# Side-chain replacements in a nanobody against a clover protein

The binder covers a mostly helical surface on which aromatic and aliphatic side chains lie among charged ones. This surface belongs to a reverse transcriptase zinc-binding domain-containing protein from *Trifolium subterraneum*, and the sequence used may represent a single domain. The binder is a 113-residue nanobody (VHH), numbered sequentially along its chain. All structures and binding effects described here, however plausible, are computed rather than measured.

Target sequence: MLLGMQAILFCALCGDSVESVDHLFTSCDSIFRVWYKLARWLGFQFFSPNSITSLFEGFLGISMNRKFRLGWMLVWHAAVWAIWNSRNDIIFARGTVSIVDTLVEKVKLSSWKWFLAKNPGNPCSFYEWEVQPVLCWSR

Starting binder: QVQLQESGGGLVQPGGSLRLSCAASGTTLSDFGVGWYRQAPGKERELVASIMMDDLTLYAESVEGRFTISRDNVKNTLYLQMNSLKPEDTAMYYCRDYLTDSWGQGTQVTVSS

The predicted pose of the binder on its target:
Amino acid sequence: MLLGMQAILFCALCGDSVESVDHLFTSCDSIFRVWYKLARWLGFQFFSPNSITSLFEGFLGISMNRKFRLGWMLVWHAAVWAIWNSRNDIIFARGTVSIVDTLVEKVKLSSWKWFLAKNPGNPCSFYEWEVQPVLCWSR
Amino acid sequence: QVQLQESGGGLVQPGGSLRLSCAASGTTLSDFGVGWYRQAPGKERELVASIMMDDLTLYAESVEGRFTISRDNVKNTLYLQMNSLKPEDTAMYYCRDYLTDSWGQGTQVTVSS
């Protein structure tokens, strides 16, 4: 039982559906748009799964290359982290609902910082990460 | 060379418990993410649970609340605590290291009267 989560019946982000892990991370309208924008940024086709495990397996299945798999998974982790923190900020009165573009920017920034930490010396600027992250991954 | 070895499977009655272990060598399980998968006869392999960076966990809906994934970074070992087992949990269980995309050989879990 998650005692801290008993204070909300509906999704904190959209207000239209009962909260669940699968709704929060996949089917919430705002969050679907976040994933769609991330997919377009990364250059792959986004399918709208109805479970977080299907979403995760989709990301694992994209890449045949170890360097690209690291990149894909860092973005996925950054997205899940940003979505969860946004939900918690609303529930615990630490902020308001982030708009889709703000969440996407947080994901891009967090994933870039984690990438540099795991690849010290890589000359990847944030501009290059935003424009074409695959170039950073292949280096 | 990455080696993953599962253990802890066996025959158990419905409602029982098992704890699976996956010992790793040639990789560090804590760095990227690791997970448990299962495959029943005639079915595709499916994700059961994952534990990722910063201990973010994911569970399949069918096992949520009954199974707990964890890891011991000192022993470099992944665990799956399986409680309230049901006949539909019968499968070969595999661990997978996501960074190297390596799989273990599997351990059989059979839930039957």
């Amino acid at each position: 039982m998650l005692l801290g989560m008993q204070a909300i019946l509906f999704c904190a982000l959209c207000g239209d559906s009962v909260e669940s892990v699968d709704h929060l991370f996949t089917s919430c309208d705002s969050i679907f748009r976040v994933w769609y924008k991330l997919a377009r940024w990364l250059g792959f086709q986004f399918f709208s799964p109805n479970s977080i495990t299907s979403l995760f397996e989709g990301f694992l299945g994209i890449s045949m290359n170890r360097k690209f798999r690291l990149g894909w998974m860092l973005v996925w982790h950054a997205a899940v982290w940003a979505i969860w923190n946004s939900r918690n900020d609303i529930i615990f009165a630490r902020g308001t609902v982030s708009i889709v573009d703000t969440l996407v920017e947080k994901v891009k920034l967090s994933s870039w910082k984690w990438f540099l930490a795991k690849n010290p010396g890589n000359p990847c600027s944030f501009y290059e990460w935003e424009v074409q992250p695959v170039l950073c991954w292949s280096r | 060379q990455v080696q993953l070895q599962e253990s802890g499977g066996g025959l158990v009655q419905p409602g029982g418990s098992l704890r699976l272990s996956c010992a790793a060598s040639g990789t560090t399980l804590s760095d990227f993410g690791v997970g448990w998968y299962r495959q029943a006869p005639g079915k595709e392999r499916e994700l059961v649970a994952s534990i990722m960076m910063d201990d973010l966990t994911l569970y399949a809906e069918s096992v949520e609340g009954r199974f707990t994934i964890s890891r011991d970074n000192v022993k470099n070992t992944l665990y799956l605590q399986m409680n309230s087992l049901k006949p539909e949990d019968t499968a070969m269980y595999y661990c997978r290291d996501y960074l190297t995309d390596s799989w273990g050989q599997g351990t059989q879990v059979t839930v039957s009267s």

In the starting model, the binder's CDR1 meets target Leu70 and Met73, and CDR2 covers a patch that includes target Trp76, His77 and Val80. CDR3 and the framework converge on target Phe56 and Glu57. Each candidate is compared with the parent sequence, meaning the best design up to that point.

## R96P

If R96P is introduced into the binder, binding is predicted to weaken. In the parent, Arg96 of CDR3 forms a salt bridge with target Glu57, whereas the candidate has no reliable modelled placement on the target. Proline removes the positive charge and restricts the backbone, and either change could be responsible. Arg96 is retained.

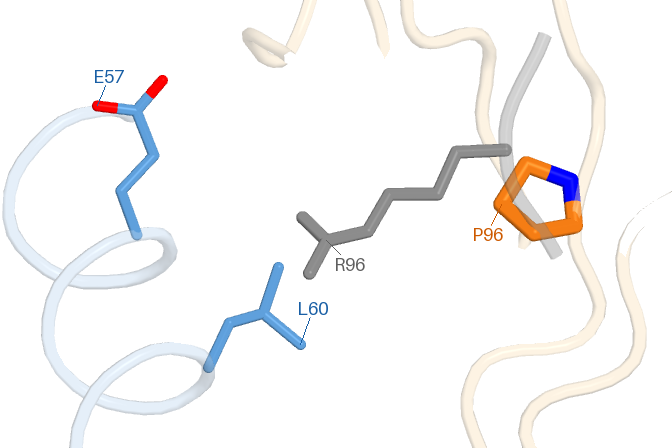
R96P beside target Glu57 and Leu60, with the old side chain in gray, the new one in orange and target residues in blue. Dashes in these pictures mark polar contacts in a single prediction; some don't hold up in repeat predictions, and the text doesn't count them.

## L56Y

The L56Y candidate has lower predicted affinity than the parent sequence. Binder Leu56, in CDR2, rests against target Val80, and with tyrosine in its place the binding geometry becomes uncertain. A larger ring with a polar tip may be hard to accommodate at this nonpolar contact in the present sequence. The replacement is dropped.

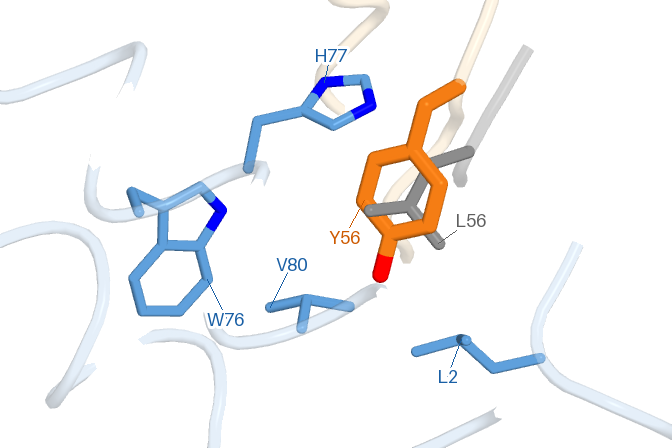
L56Y with target Leu2, Trp76, His77 and Val80.

## Y98G

For Y98G, the prediction is reduced binding. Tyr98 of CDR3 lies against target Phe56 and Leu60, and the glycine candidate yields no dependable complex. Removing the ring probably leaves these hydrophobic residues uncovered and may also make the loop more flexible. The parent is unchanged.

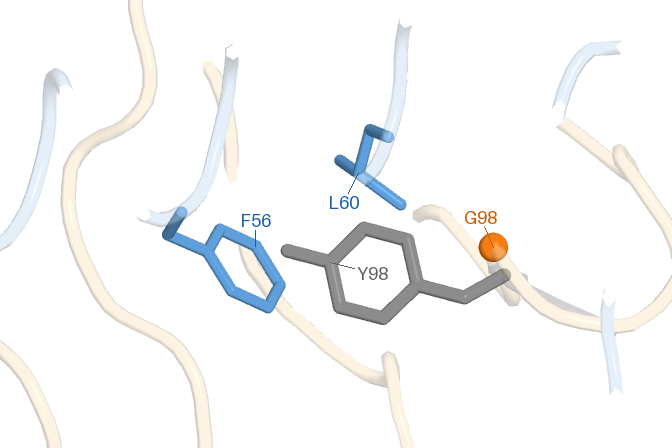
Y98G with target Phe56 and Leu60.

## D31Y

D31Y yields a binder predicted to grip the target more firmly than the parent does. Asp31 of CDR1 only grazes target Lys118. Tyr31 lies along that lysine, hydrogen bonds to its backbone, and makes a further hydrogen bond to it through the binder's own backbone. A ring can cover the aliphatic stem of a lysine, and this close fit appears to be worth more than a loosely placed opposite charge. D31Y enters the parent sequence.

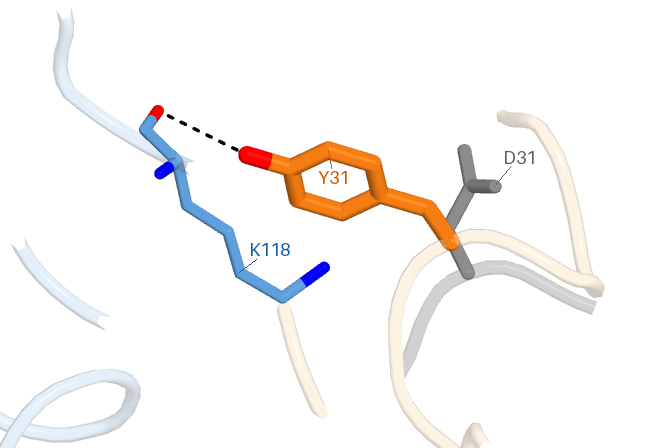
D31Y with target Lys118.

## T57W

If T57W is engineered into the binder, the target is expected to find it a much looser partner. Binder Thr57, in CDR2, has no persistent contact with the target, and the tryptophan candidate cannot be placed with confidence. The contacts do not explain the loss, although a bulky indole could disturb the neighboring binder residues that do touch the target. Thr57 stays.

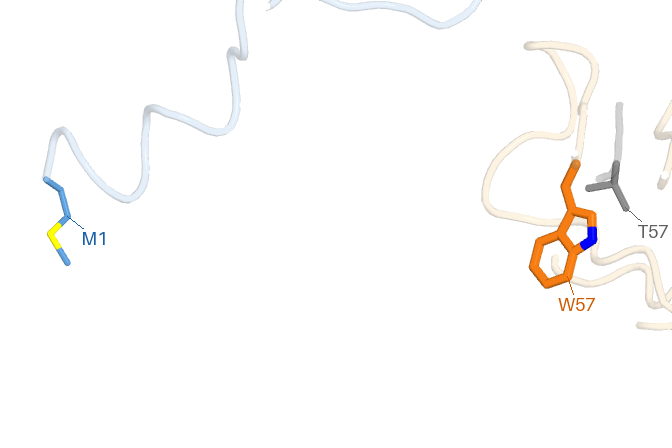
T57W with target Met1.

## D54H/R96F

Introducing D54H/R96F is predicted to weaken binding substantially. In the current parent, Asp54 of CDR2 sits against target His77, while Arg96 of CDR3 only brushes target Glu57 and Leu60. The candidate has no well-defined binding mode. Both replacements exchange a charged side chain for a ring, but their effects cannot be separated here, and neither is kept.

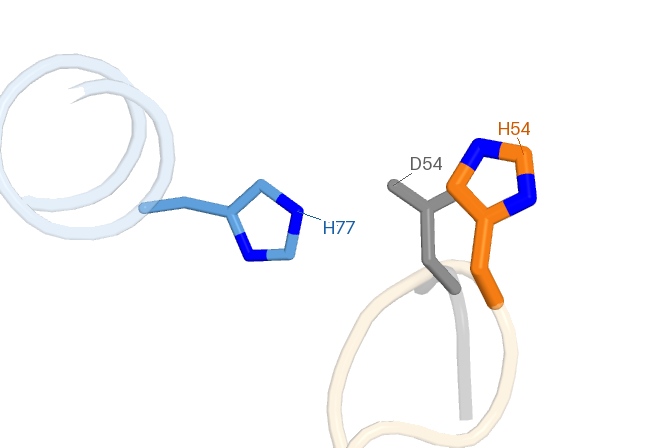
D54H near target His77, with the variant superimposed on the earlier design's pose.

## L99E

With L99E, computed affinity falls below that of the parent sequence. Leu99 of CDR3 makes a hydrophobic contact with target Leu70. Glu99 instead lies against target Arg66, forms a salt bridge with it, and hydrogen bonds through its backbone to target Arg69.

Elsewhere, binder Tyr31 loses both its packing against target Lys118 and the hydrogen bond made by its own backbone. The new ion pair apparently fails to repay these losses and that of the leucine contact, so Leu99 remains.

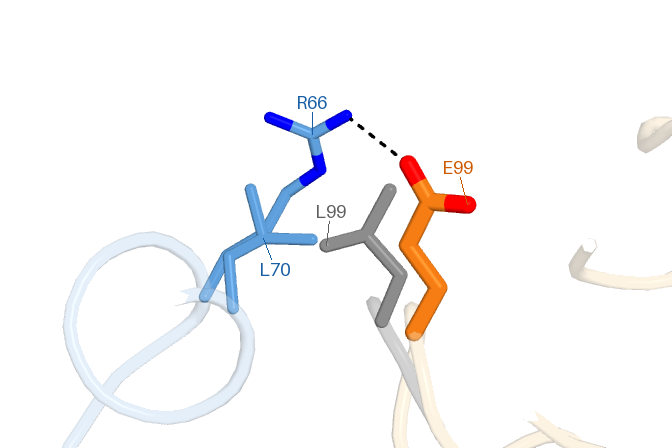
L99E with target Arg66 and Leu70.

## Y31F

The prediction for Y31F is a large reduction in binding. Binder Tyr31 engages target Lys118 through packing and hydrogen bonds, while the phenylalanine candidate finds no reliable position on the target. The two side chains differ only by a hydroxyl, which suggests that this group, the likely partner of the lysine backbone, helps to secure the ring. Tyr31 is retained.

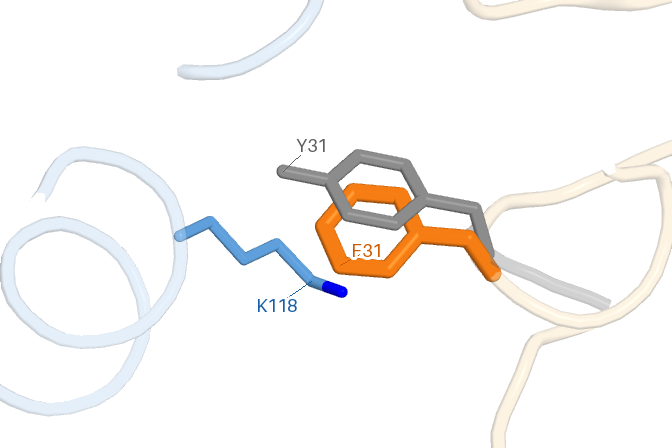
Y31F near target Lys118, with the variant superimposed on the earlier design's pose.

## L56T

L56T gives a binder expected to hold the target far less firmly than the parent does. Binder Leu56 now touches both His77 and Val80 of the target, and with threonine the modelled arrangement is uncertain. A short, polar side chain probably covers this patch poorly. The replacement is not carried forward.

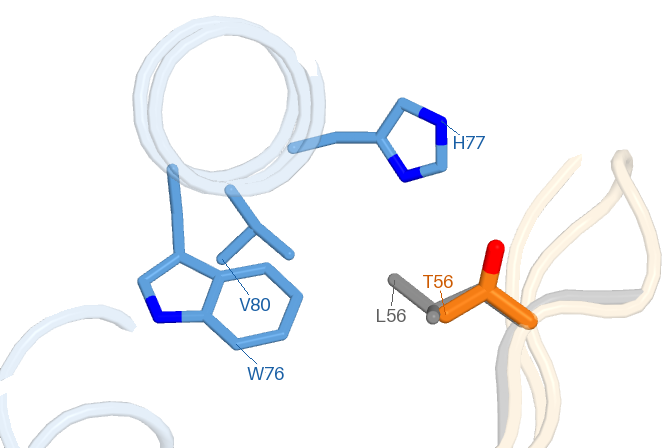
L56T near target Trp76, His77 and Val80, with the variant superimposed on the earlier design's pose.

## F32L

With F32L built in, the binder is predicted to be a much tighter partner for the target. Phe32 of CDR1 contacts target Leu70, Met73 and Leu74, and Leu32 keeps Leu70 and Met73 but not Leu74. Nearby, binder Tyr31 gains contact with target Leu70, and binder Met53 reaches target Lys118.

The benefit may therefore be indirect, with a smaller hydrophobic side chain allowing its neighbors to settle closer to the target. The parent sequence now carries D31Y/F32L.

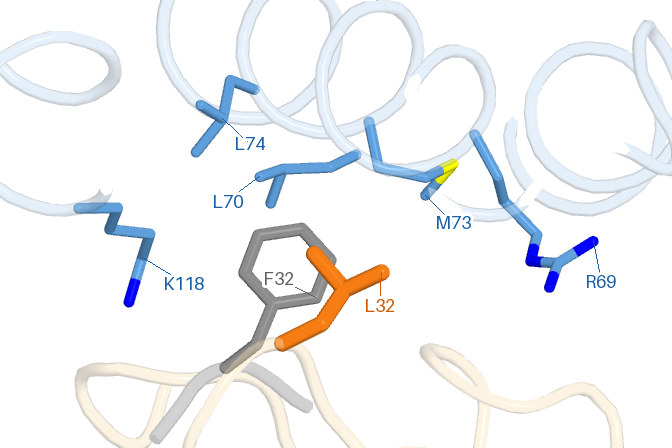
F32L with target Arg69, Leu70, Met73, Leu74 and Lys118.

## D54G/Y98G

If D54G/Y98G is introduced, predicted binding weakens sharply. In this parent, binder Asp54 lies against target His77 and hydrogen bonds to both His77 and Trp81. Binder Tyr98 covers target Phe56 and Leu60, and its backbone hydrogen bonds to target Arg69.

The candidate, which lacks both side chains, gives no trustworthy complex. Y98G alone was unfavorable in an earlier parent, but the share due to D54G is unknown. Both replacements are discarded.

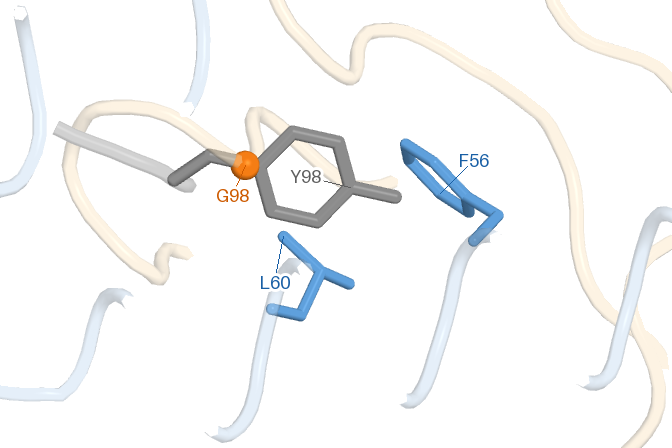
The Y98G replacement with target Phe56 and Leu60.

## L56F

The L56F candidate shows a large decrease in predicted affinity relative to the parent sequence. Binder Leu56 contacts target Trp76, His77 and Val80. The phenylalanine keeps His77 and Val80 but loses Trp76 and gains no new partner. The rigid ring may sit less well than leucine in this setting, although that modest change in contacts does not fully explain the size of the effect. The parent is unchanged.

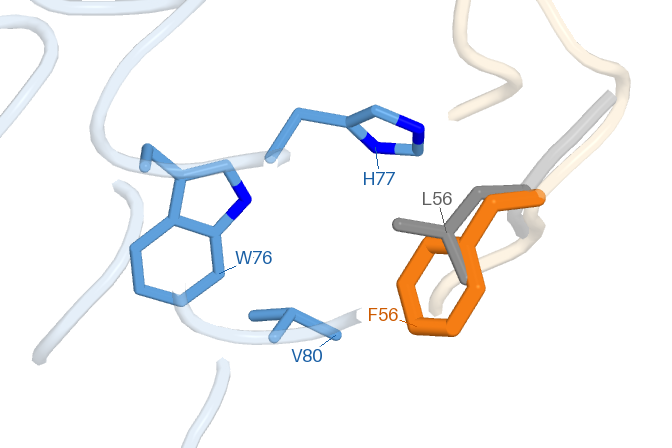
L56F with target Trp76, His77 and Val80.

## Y31R

For Y31R, the prediction is greatly reduced binding. Binder Tyr31 lies against target Leu70 and Lys118 and hydrogen bonds to the latter, while the arginine candidate has no credible placement. Arginine can donate hydrogen bonds, but it lacks the aromatic ring and would bring a positive charge close to the lysine. Together with Y31F, this suggests that the site prefers ring and hydroxyl in combination. Tyr31 stays.

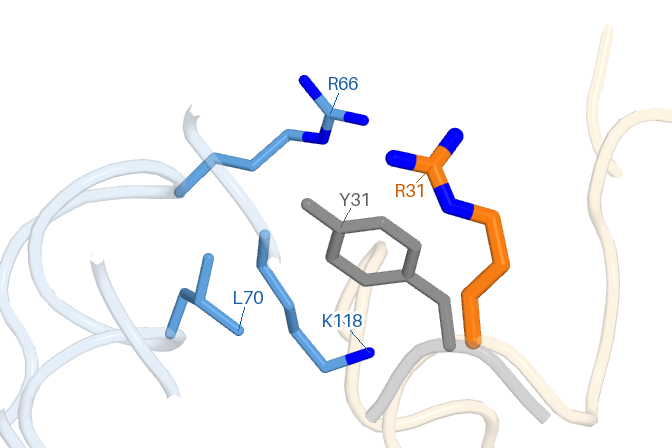
Y31R with target Arg66, Leu70 and Lys118.

## D54A

D54A yields a binder with a far weaker predicted grip than the parent. Binder Asp54 hydrogen bonds to target His77 and Trp81, whereas Ala54 makes no lasting contact. Binder Tyr31 also loses its contact with target Leu70 and its hydrogen bond to the Lys118 backbone, and binder Ser50 parts from target Phe56.

The carboxylate, a good acceptor for histidine and tryptophan NH groups, thus appears to help position the wider interface. This reading also fits the two paired replacements that removed it. Asp54 is retained.

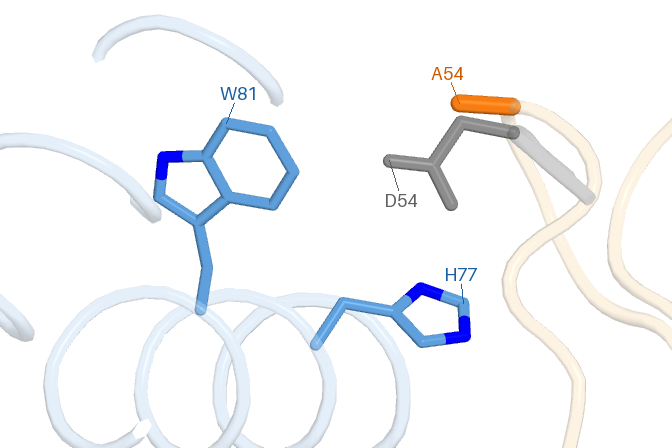
D54A with target His77 and Trp81.

## L56F/Y98F

If L56F/Y98F is engineered into the binder, the target is predicted to find it a tighter partner. At binder position 56, phenylalanine again keeps target His77 and Val80 and loses Trp76, but it now also reaches Trp81 and Trp84. Binder Phe98 keeps target Phe56 and gains Met73, giving up Leu60 and the backbone hydrogen bond to Arg69.

Elsewhere, binder Leu32 gains target Leu74, and binder Leu58 gains target Phe25 and Val80. Binder Tyr31 loses target Leu70, and binder Ser50 and Met52 lose target Phe56.

L56F alone is strongly unfavorable in the same parent, so its effect depends on position 98. Removing the hydroxyl there may let the binder shift enough for the CDR2 ring to reach the tryptophans. Y98F is not tested alone, and the two replacements are carried forward together.

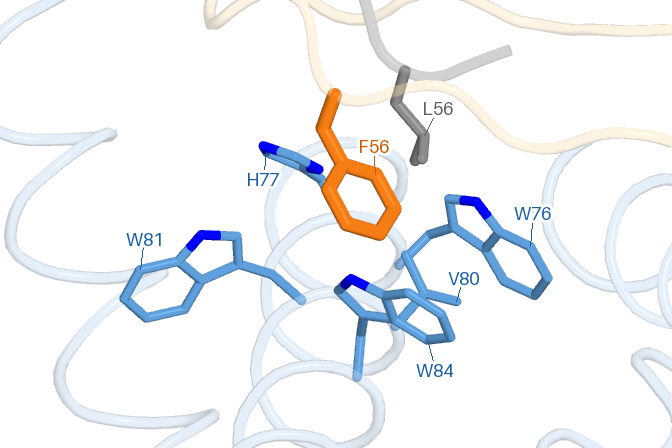
The L56F replacement with target Trp76, His77, Val80, Trp81 and Trp84.

## The resulting design

The best design overall carries D31Y/F32L/L56F/Y98F. It is predicted to bind far better than the starting nanobody, and its interface is modelled with confidence.

Final binder: QVQLQESGGGLVQPGGSLRLSCAASGTTLSYLGVGWYRQAPGKERELVASIMMDDFTLYAESVEGRFTISRDNVKNTLYLQMNSLKPEDTAMYYCRDFLTDSWGQGTQVTVSS

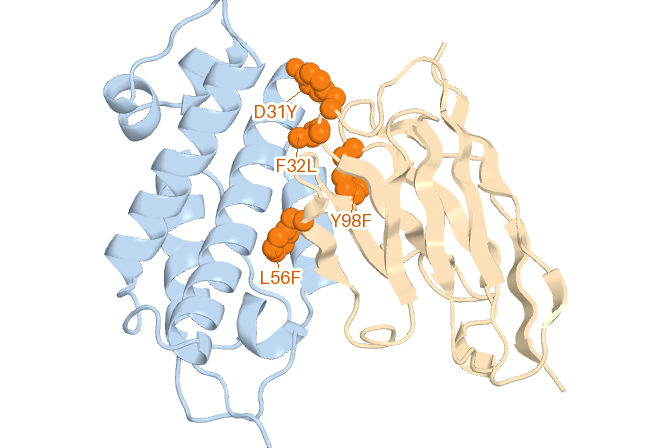
The whole final complex, with the target in pale blue, the binder in pale orange and the side chains that differ from the start as orange spheres.

## What the predictions favor on this target

The predictions favor broad hydrophobic coverage held in place by polar contacts. In CDR1, they favor tyrosine at position 31 against target Lys118, and leucine over phenylalanine at 32 against target Leu70, Met73 and Leu74. In CDR2, they favor aspartate at 54, hydrogen bonded to target His77. Binder position 56 suits leucine when 98 is tyrosine, but the preferred combination is phenylalanine at both, one facing target Val80, Trp81 and Trp84 and the other target Phe56 and Met73. In CDR3, arginine at 96 pairs with target Glu57, and leucine is preferred to glutamate at 99.

Binder Tyr37, Leu47, Met53 and Leu58 also support the modelled interface, but they are never varied, so their best side chains are unknown.

The predictions argue against phenylalanine or arginine at binder position 31, removal of the carboxylate at 54, threonine or tyrosine at 56, tryptophan at 57, proline at 96 and glycine at 98. They also caution against accepting a new salt bridge at the expense of existing packing, and against introducing L56F without Y98F.